Target, polymerase nucleotidyl transferase domain-containing protein: MLPRERLRREAEGLISRFLERIRHLRPRCVVLFGSYARGDFTEGSDLDLCVVARELPEDELARRTLSGYCIPKVRAVGFFPDEFMKFLRERRFFVYDIVSEGIPVYDDGFFEKAREVYSECLEKFGIVREPQGWRVDG

Starting nanobody binder, numbered sequentially: QWQLVESGGGLVQAGGSLRLSCTASGFLSDINYVGWYRQTAGNEREWVAFITIFGSTGYADSVKGRFTISRDNAKNTVYLQMNSLKPEDTAVYYCAARNVREGIDMHWGQGTPVTVSS

In silico complex, binder last:
Amino acid sequence: MLPRERLRREAEGLISRFLERIRHLRPRCVVLFGSYARGDFTEGSDLDLCVVARELPEDELARRTLSGYCIPKVRAVGFFPDEFMKFLRERRFFVYDIVSEGIPVYDDGFFEKAREVYSECLEKFGIVREPQGWRVDG
Amino acid sequence: QWQLVESGGGLVQAGGSLRLSCTASGFLSDINYVGWYRQTAGNEREWVAFITIFGSTGYADSVKGRFTISRDNAKNTVYLQMNSLKPEDTAVYYCAARNVREGIDMHWGQGTPVTVSS
């Protein structure tokens, strides 16, 4: 088995366990981003997951770190659904990274809608993706 | 460079089944997301299901429990098994795939029409 294929199979197990751990939060989507989404992950890479759910902590730090749901090798960040959409419309480029490179590992349709909003925002605001970030034309 | 080809569409009676196939001409191991979408005339394209390189799957509420997505890496093919079909499932079905190595945008197939008669 190739080393990268072994890491993918380990990630499948971690994703399944993480999804089970957070099921009671009733997520709208869970999206893999970072090196595992880009395909450049290595043995030392964290598995980066974005959780969009209504039943997340009100405290922003707890929500962003999902500290009550940590699993070794899994790094998770949380957003409320309206917060995620607001950040897209406000051009907060961290969520643009998630939408553009992200691989949904759970989606009830929220992430598909977020992709639509993202595309509309790219056109509306003249936003262009570059290797090191985002640029606004005009 | 690489292409997606859908097949398996056709005419079927309500309650029947079809299996759609989406075959990639390139390396499926480089494709980290495959989604099925459908579109009726005059409407926006609707997401139906996805499968990822990590084995995760998801389904739209309208098809949950009736449709099953799977992949066969040896054949570079993703399948959508559609059971208990309803007239409302009538649409052109598209597969779309993402390969981050070659870009961040979706690659779309040409579509395969499905008609479910009552």
């Amino acid at each position: 088995m190739l080393p990268r294929e072994r890491l993918r199979r380990e990630a499948e197990g971690l994703i399944s366990r993480f999804l089970e751990r957070i099921r009671h939060l009733r997520p709208r989507c869970v999206v893999l981003f970072g090196s595992y989404a880009r395909g450049d992950f290595t043995e030392g890479s964290d598995l980066d997951l974005c959780v969009v759910a209504r039943e997340l902590p009100e405290d922003e730090l707890a929500r962003r770190t999902l500290s009550g749901y940590c699993i070794p090798k899994v790094r998770a960040v949380g957003f409320f659904p309206d917060e995620f959409m607001k950040f897209l419309r406000e051009r907060r480029f961290f969520v643009y990274d998630i939408v553009s490179e992200g691989i949904p590992v759970y989606d009830d349709g929220f992430f598909e809608k977020a992709r639509e909003v993202y595309s509309e925002c790219l056109e509306k605001f003249g936003i262009v993706r570059e290797p090191q970030g985002w640029r606004v034309d005009g | 460079q690489w292409q997606l080809v859908e097949s398996g569409g056709g005419l079927v009676q309500a309650g029947g089944s079809l299996r759609l196939s989406c075959t990639a001409s390139g390396f499926l191991s480089d494709i980290n997301y495959v989604g099925w979408y459908r579109q009726t005339a005059g409407n926006e394209r609707e997401w139906v299901a996805f499968i990822t390189i990590f084995g995760s799957t998801g389904y739209a509420d309208s098809v949950k429990g009736r449709f099953t997505i799977s992949r066969d890496n040896a054949k570079n093919t993703v399948y959508l098994q559609m059971n208990s079909l309803k007239p409302e499932d009538t649409a052109v079905y598209y597969c779309a795939a993402r390969n981050v190595r070659e870009g961040i945008d979706m690659h779309w197939g040409q579509g395969t029409p499905v008609t479910v008669s009552s």

All structures and binding effects described here are computed predictions, not experimental findings.

## Mutant 1

The binder takes three mutations: asparagine 32 to methionine (CDR1), threonine 52 to isoleucine (CDR2) and valine 100 to arginine (CDR3). Originally, Asn32 hydrogen-bonds to the target's Ala37 backbone, Asn32 and Thr52 touch target Ile103, and Val100 meets target Arg38. This variant is predicted to engage the target more strongly than the starting design, and becomes the incumbent.

Met32 now touches target Gly39, Ile52 keeps target Ile103, and Arg100 lies against target Gly39 and the like-charged Arg4. Binder Asp30 gains a salt bridge to target Arg4, Phe54 reaches target Phe41, and Arg98 bonds to the target's Ala37 backbone. These additions may explain the gain, though no single mutation can be credited.

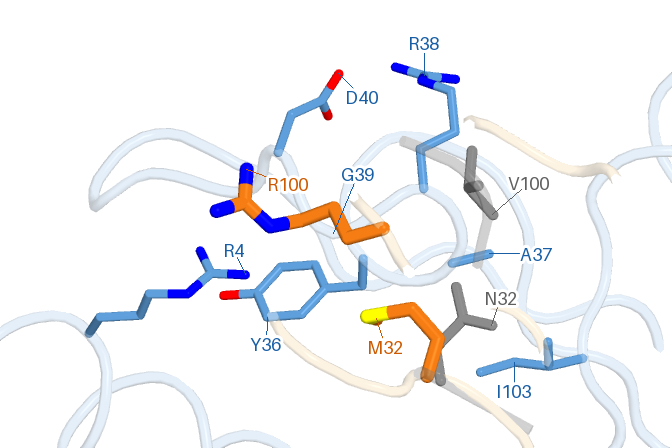
Asparagine 32 to methionine and valine 100 to arginine near target Arg4 and Gly39, with old side chains gray, new ones orange and target residues blue. In every panel, a dashed line is a polar contact in that particular model; the text goes by what most predictions agree on, which may be fewer bonds.

## Mutant 2

Aspartate 30 to serine, methionine 32 to asparagine and arginine 100 to leucine replace the binder residues contacting target Arg4 and Gly39. The modelled interface is plausibly much less stable than the incumbent's. No reliable pose emerges; losing the Asp30 salt bridge is one possible contributor.

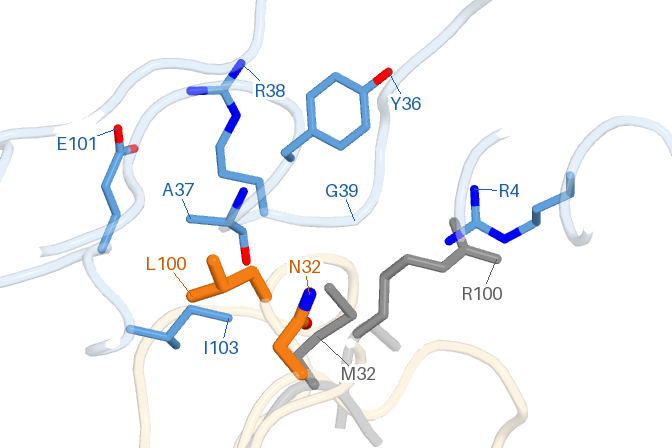
Arginine 100 to leucine and methionine 32 to asparagine, overlaid on the incumbent's pose near target Arg4 and Gly39.

## Mutant 3

Arginine 100 to isoleucine alone alters the CDR3 contact with target Arg4 and Gly39. The binder is now expected to bind far less readily. It cannot be placed with confidence, suggesting that arginine's reach or polarity outweighs the nearby like charge.

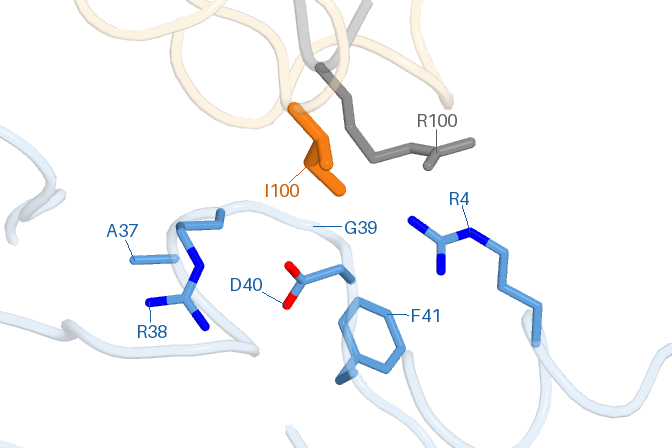
Arginine 100 to isoleucine, overlaid on the incumbent's pose near target Arg4 and Gly39.

## Mutant 4

Methionine 32 to asparagine restores the starting residue at a position now touching target Gly39. Predicted engagement is far weaker than the incumbent's. No dependable arrangement is found, so methionine may suit the revised loops better than the shorter, polar amide does.

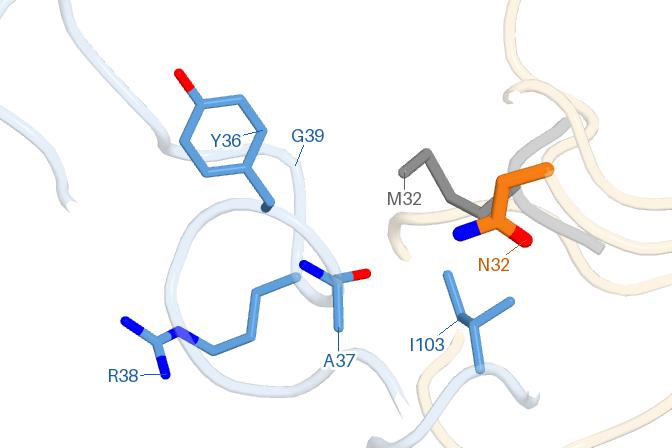
Methionine 32 to asparagine beside target Ala37, Gly39 and Ile103.

## Mutant 5

Tyrosine 33 to leucine replaces a CDR1 ring that rests on target Ile103 and Pro104 and hydrogen-bonds to target Glu112. The computed interface is plausibly far less stable. Its geometry is uncertain, but leucine lacks both ring and hydroxyl, and either could matter.

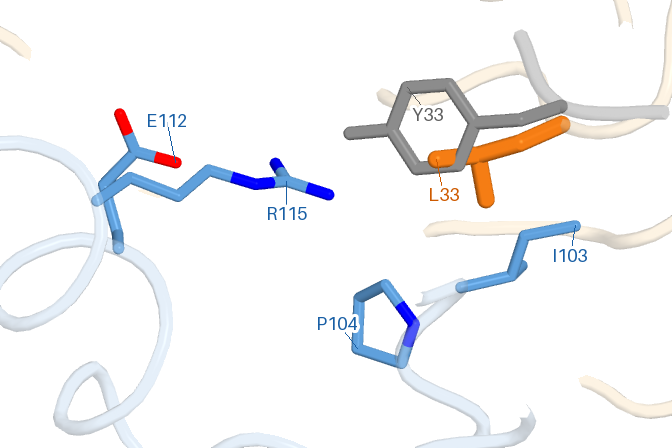
Tyrosine 33 to leucine beside target Ile103, Pro104 and Glu112.

## Mutant 6

This mutant combines isoleucine 52 to asparagine, arginine 100 to leucine and, also in CDR3, isoleucine 104 to leucine. On the target, the first original residue touches Ile103, the second Arg4 and Gly39, and the third Ser100, Glu101 and Arg129. The binder is predicted to bind less readily than the incumbent.

Asn52 adds a hydrogen bond to the target's Pro104 backbone, but Leu100 only grazes the surface, Leu104 loses target Arg129, and binder Phe54 loses target Tyr36 and Phe41. Reduced packing probably outweighs the added bonding.

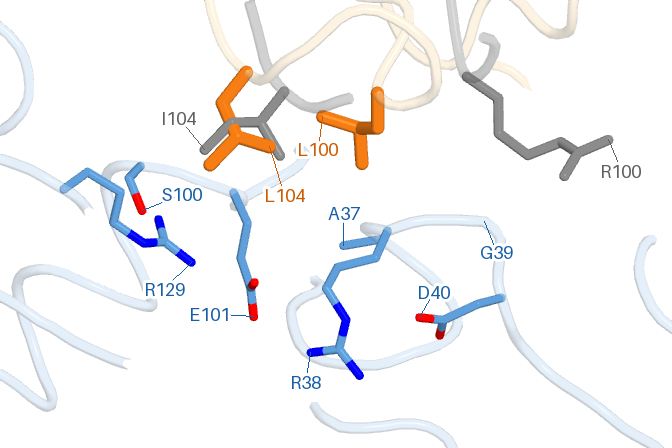
Isoleucine 104 to leucine and arginine 100 to leucine near target Gly39, Glu101 and Arg129.

## Mutant 7

Isoleucine 52 to asparagine and isoleucine 53 to serine alter CDR2 contacts with target Ile103 and Arg8, while arginine 98 to glutamine replaces a CDR3 residue bonded to the target's Ala37 and Glu101 backbone. The variant is modelled as engaging much less strongly. Its contacts are unresolved, though shorter or more polar side chains may sacrifice packing and reach.

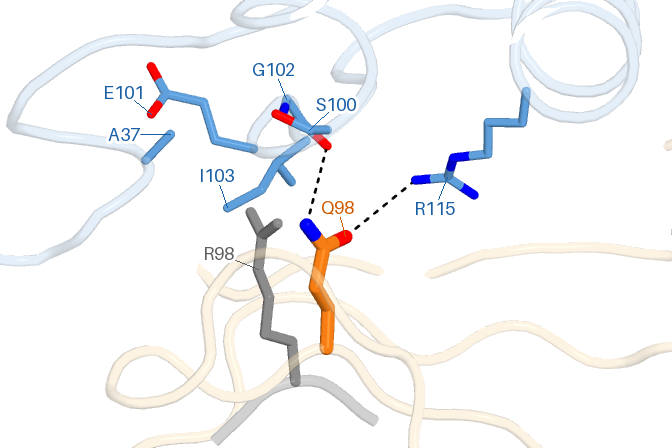
Arginine 98 to glutamine near target Ala37 and Glu101.

## Mutant 8

Isoleucine 52 to tyrosine changes the side chain resting on target Ile103. The predicted interface is plausibly much less stable. No convincing pose results, perhaps because the ring is too bulky for this site.

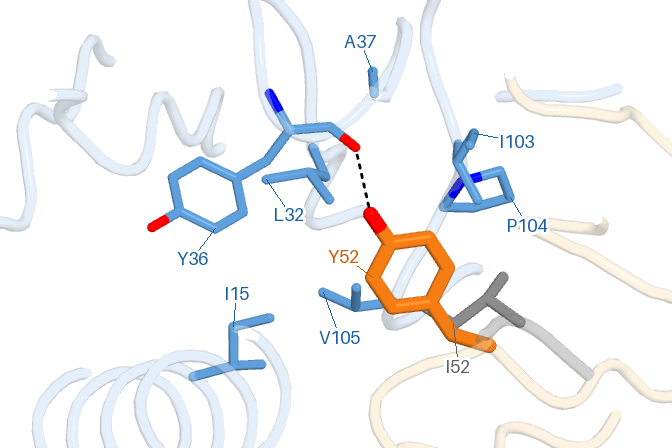
Isoleucine 52 to tyrosine near target Ile103, Pro104 and Val105.

## Mutant 9

Isoleucine 52 to histidine, arginine 98 to tyrosine and isoleucine 104 to leucine affect contacts with target Ile103, Ala37, Ser100, Glu101 and Arg129. The binder is expected to bind far less readily. The two new rings may crowd the interface, but no trustworthy structure is available to check this.

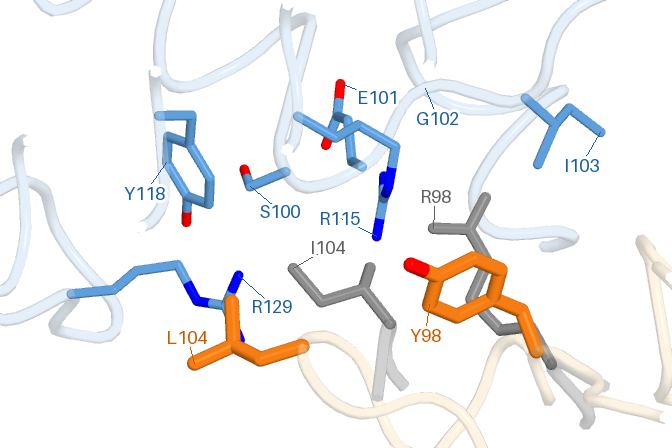
Isoleucine 104 to leucine and arginine 98 to tyrosine, overlaid on the incumbent's pose near target Glu101 and Arg129.

## Mutant 10

Methionine 32 to aspartate and arginine 100 to aspartate change the residues facing target Gly39 and Arg4, while phenylalanine 50 to tyrosine modifies a CDR2 ring on target Pro104. Computed engagement is far weaker than the incumbent's. The binder's placement is uncertain, and the effects of the new charges and hydroxyl cannot be separated.

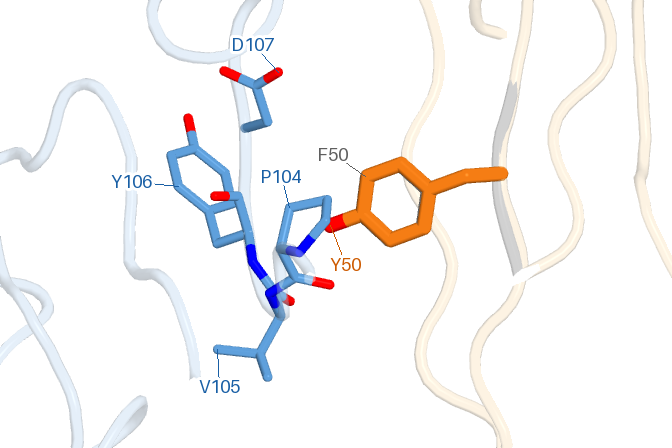
Phenylalanine 50 to tyrosine, overlaid on the incumbent's pose near target Pro104 and Tyr106.

## Mutant 11

Methionine 32 to asparagine and arginine 100 to valine restore starting residues near target Gly39, alongside isoleucine 104 to leucine at the contact with target Ser100, Glu101 and Arg129. The modelled interface is plausibly far less stable. It lacks a reliable pose, as with the Asn32 reversion alone, which may suffice to explain the loss.

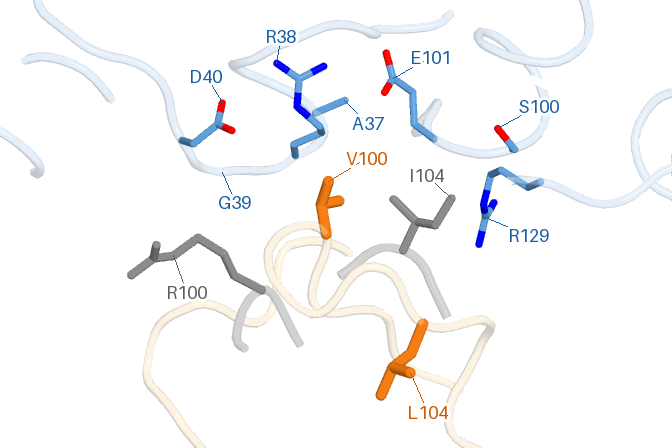
Arginine 100 to valine and isoleucine 104 to leucine, overlaid on the incumbent's pose near target Gly39 and Arg129.

## Mutant 12

Arginine 100 to valine reverts only the residue lying against target Arg4 and Gly39. The binder is predicted to bind much less readily. Its contacts cannot be assigned; as with isoleucine, a short, β-branched side chain seems a poor substitute here.

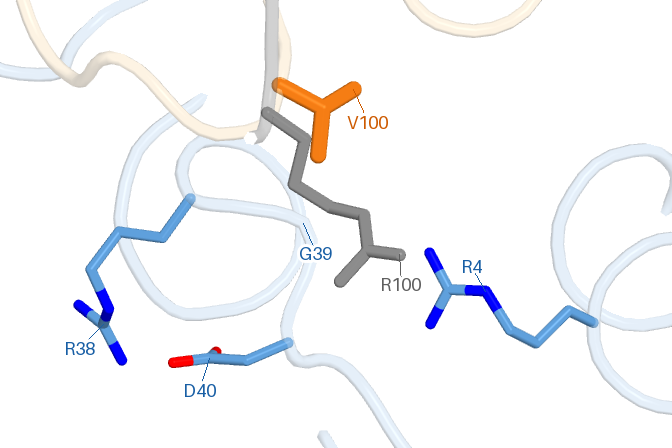
Arginine 100 to valine beside target Arg4, Arg38 and Gly39.

## Mutant 13

Isoleucine 53 to glutamine replaces a hydrophobic contact with target Arg8. The variant is expected to engage far less strongly. No clear binding mode appears, possibly because the nonpolar stem of target Arg8 prefers a nonpolar partner.

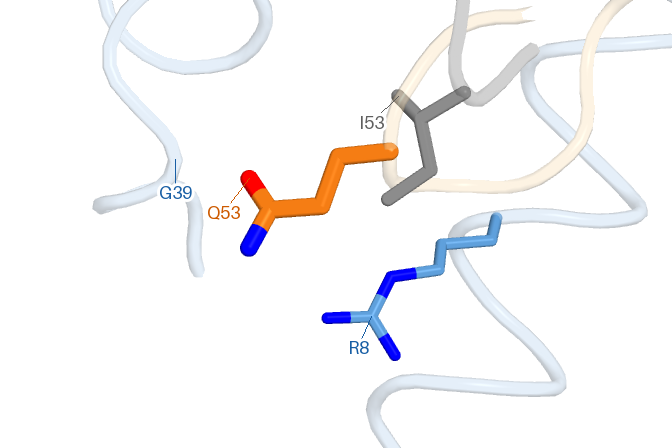
Isoleucine 53 to glutamine near target Arg8 and Gly39.

## Mutant 14

Methionine 32 to tyrosine puts a ring at the contact with target Gly39. The computed interface is plausibly much less stable. The pose is again doubtful; together with the asparagine result, this suggests a preference for a flexible, nonpolar side chain.

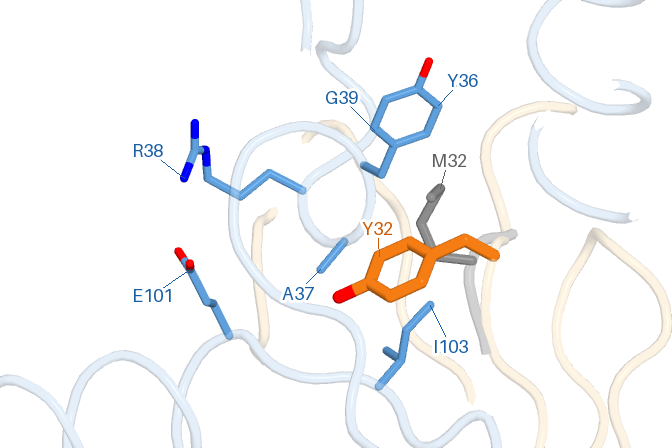
Methionine 32 to tyrosine, overlaid on the incumbent's pose near target Arg38 and Gly39.

## Mutant 15

Isoleucine 52 to asparagine, arginine 98 to histidine and isoleucine 104 to leucine alter packing against target Ile103, Ser100, Glu101 and Arg129, and backbone bonds to target Ala37 and Glu101. The binder is modelled as binding less readily.

Asn52 bonds to the target's Pro104 backbone, but His98 only brushes target Ile103 and Arg115, apparently too short to make arginine's bonds. Leu104 loses target Arg129, and binder Asp30 loses its salt bridge, so the cost may be shared.

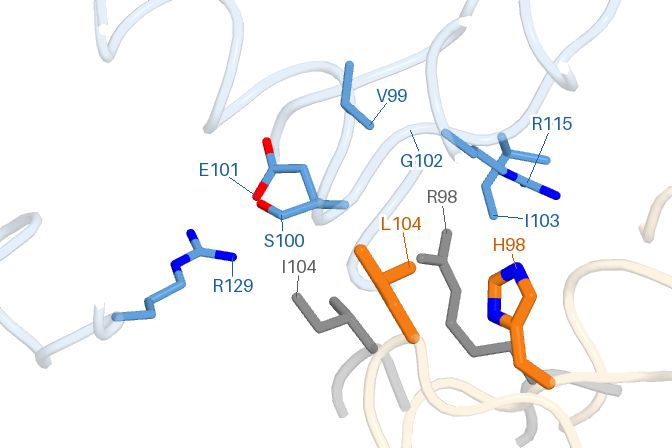
Isoleucine 104 to leucine and arginine 98 to histidine near target Glu101, Arg115 and Arg129.

## Mutant 16

Serine 56 to phenylalanine enlarges a CDR2 residue that touches target Val105. The variant is predicted to engage far more strongly, and becomes the incumbent.

Phe56 keeps that contact and reaches Glu12, Ile15 and Leu19 on a target helix, probably burying nonpolar surface between helix and strand that serine cannot cover. Binder Tyr37 gains a hydrogen bond to target Arg115, and Phe50 meets target Tyr106. Meanwhile, binder Phe54 gives up target Ile15 and the Asp30 salt bridge disappears, suggesting that the bridge is dispensable.

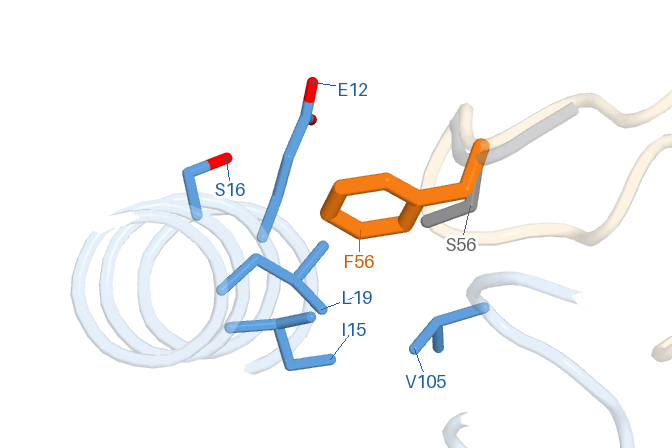
Serine 56 to phenylalanine among target Glu12, Ile15, Leu19 and Val105.

## Mutant 17

Phenylalanine 50 to valine shortens the residue lying against target Pro104 and Tyr106. The predicted interface is plausibly far less stable than the new incumbent's. Val50 only skims target residues 103 to 105, and binder Tyr33 loses its contact with target Pro104 and its bond to target Glu112. The Phe50 ring likely both covers the strand and helps seat Tyr33, and new framework contacts do not appear to compensate.

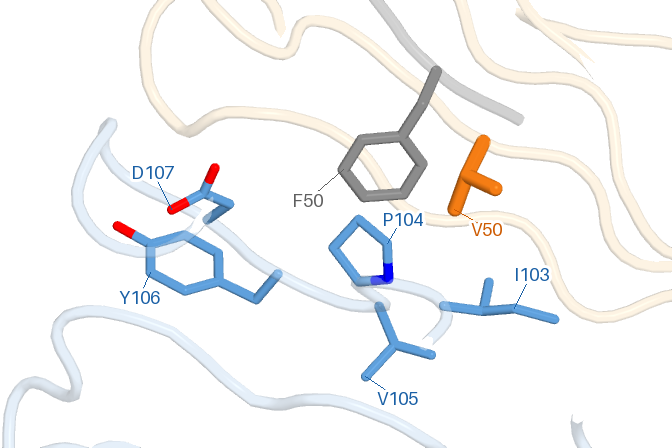
Phenylalanine 50 to valine beside target Pro104, Val105 and Tyr106.

## Final design and target preferences

Mutant 16 is the best overall, with predicted binding far stronger than the starting design's. It carries asparagine 32 to methionine, threonine 52 to isoleucine, serine 56 to phenylalanine and valine 100 to arginine.

Final sequence: QWQLVESGGGLVQAGGSLRLSCTASGFLSDIMYVGWYRQTAGNEREWVAFIIIFGFTGYADSVKGRFTISRDNAKNTVYLQMNSLKPEDTAVYYCAARNRREGIDMHWGQGTPVTVSS

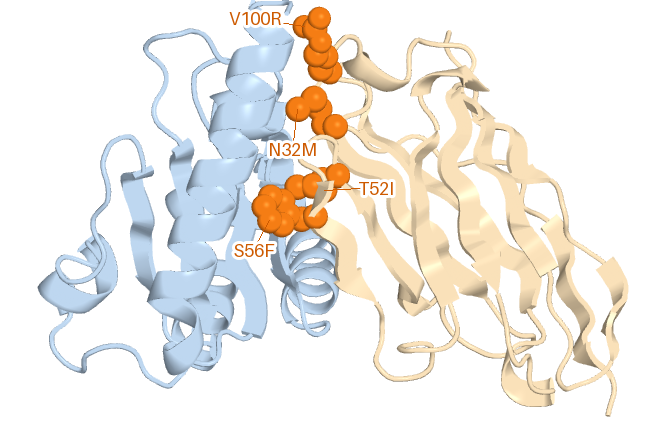
The final complex, with the target pale blue, the binder pale orange and side chains that differ from the start as orange spheres.

The predictions favor a hydrophobic CDR2 spanning the target's strand around Val105 and its helix around Ile15. On the binder, this means phenylalanines at 50 and 56, both supported by single mutations, isoleucines at 52 and 53, and the extensively packed but never varied Phe54. Around this core, they favor binder Tyr33 bonding to target Glu112, a flexible Met32 and a long Arg100 beside target Gly39. Binder Arg98, which bonds to target backbone, and Ile104, which reaches target Arg129, also appear useful, although neither is varied alone.

The predictions argue against shrinking binder position 50, or placing leucine at 33, a bulky ring at 52, a polar residue at 53, asparagine or tyrosine at 32, or a β-branched residue at 100, even to remove a nearby like charge.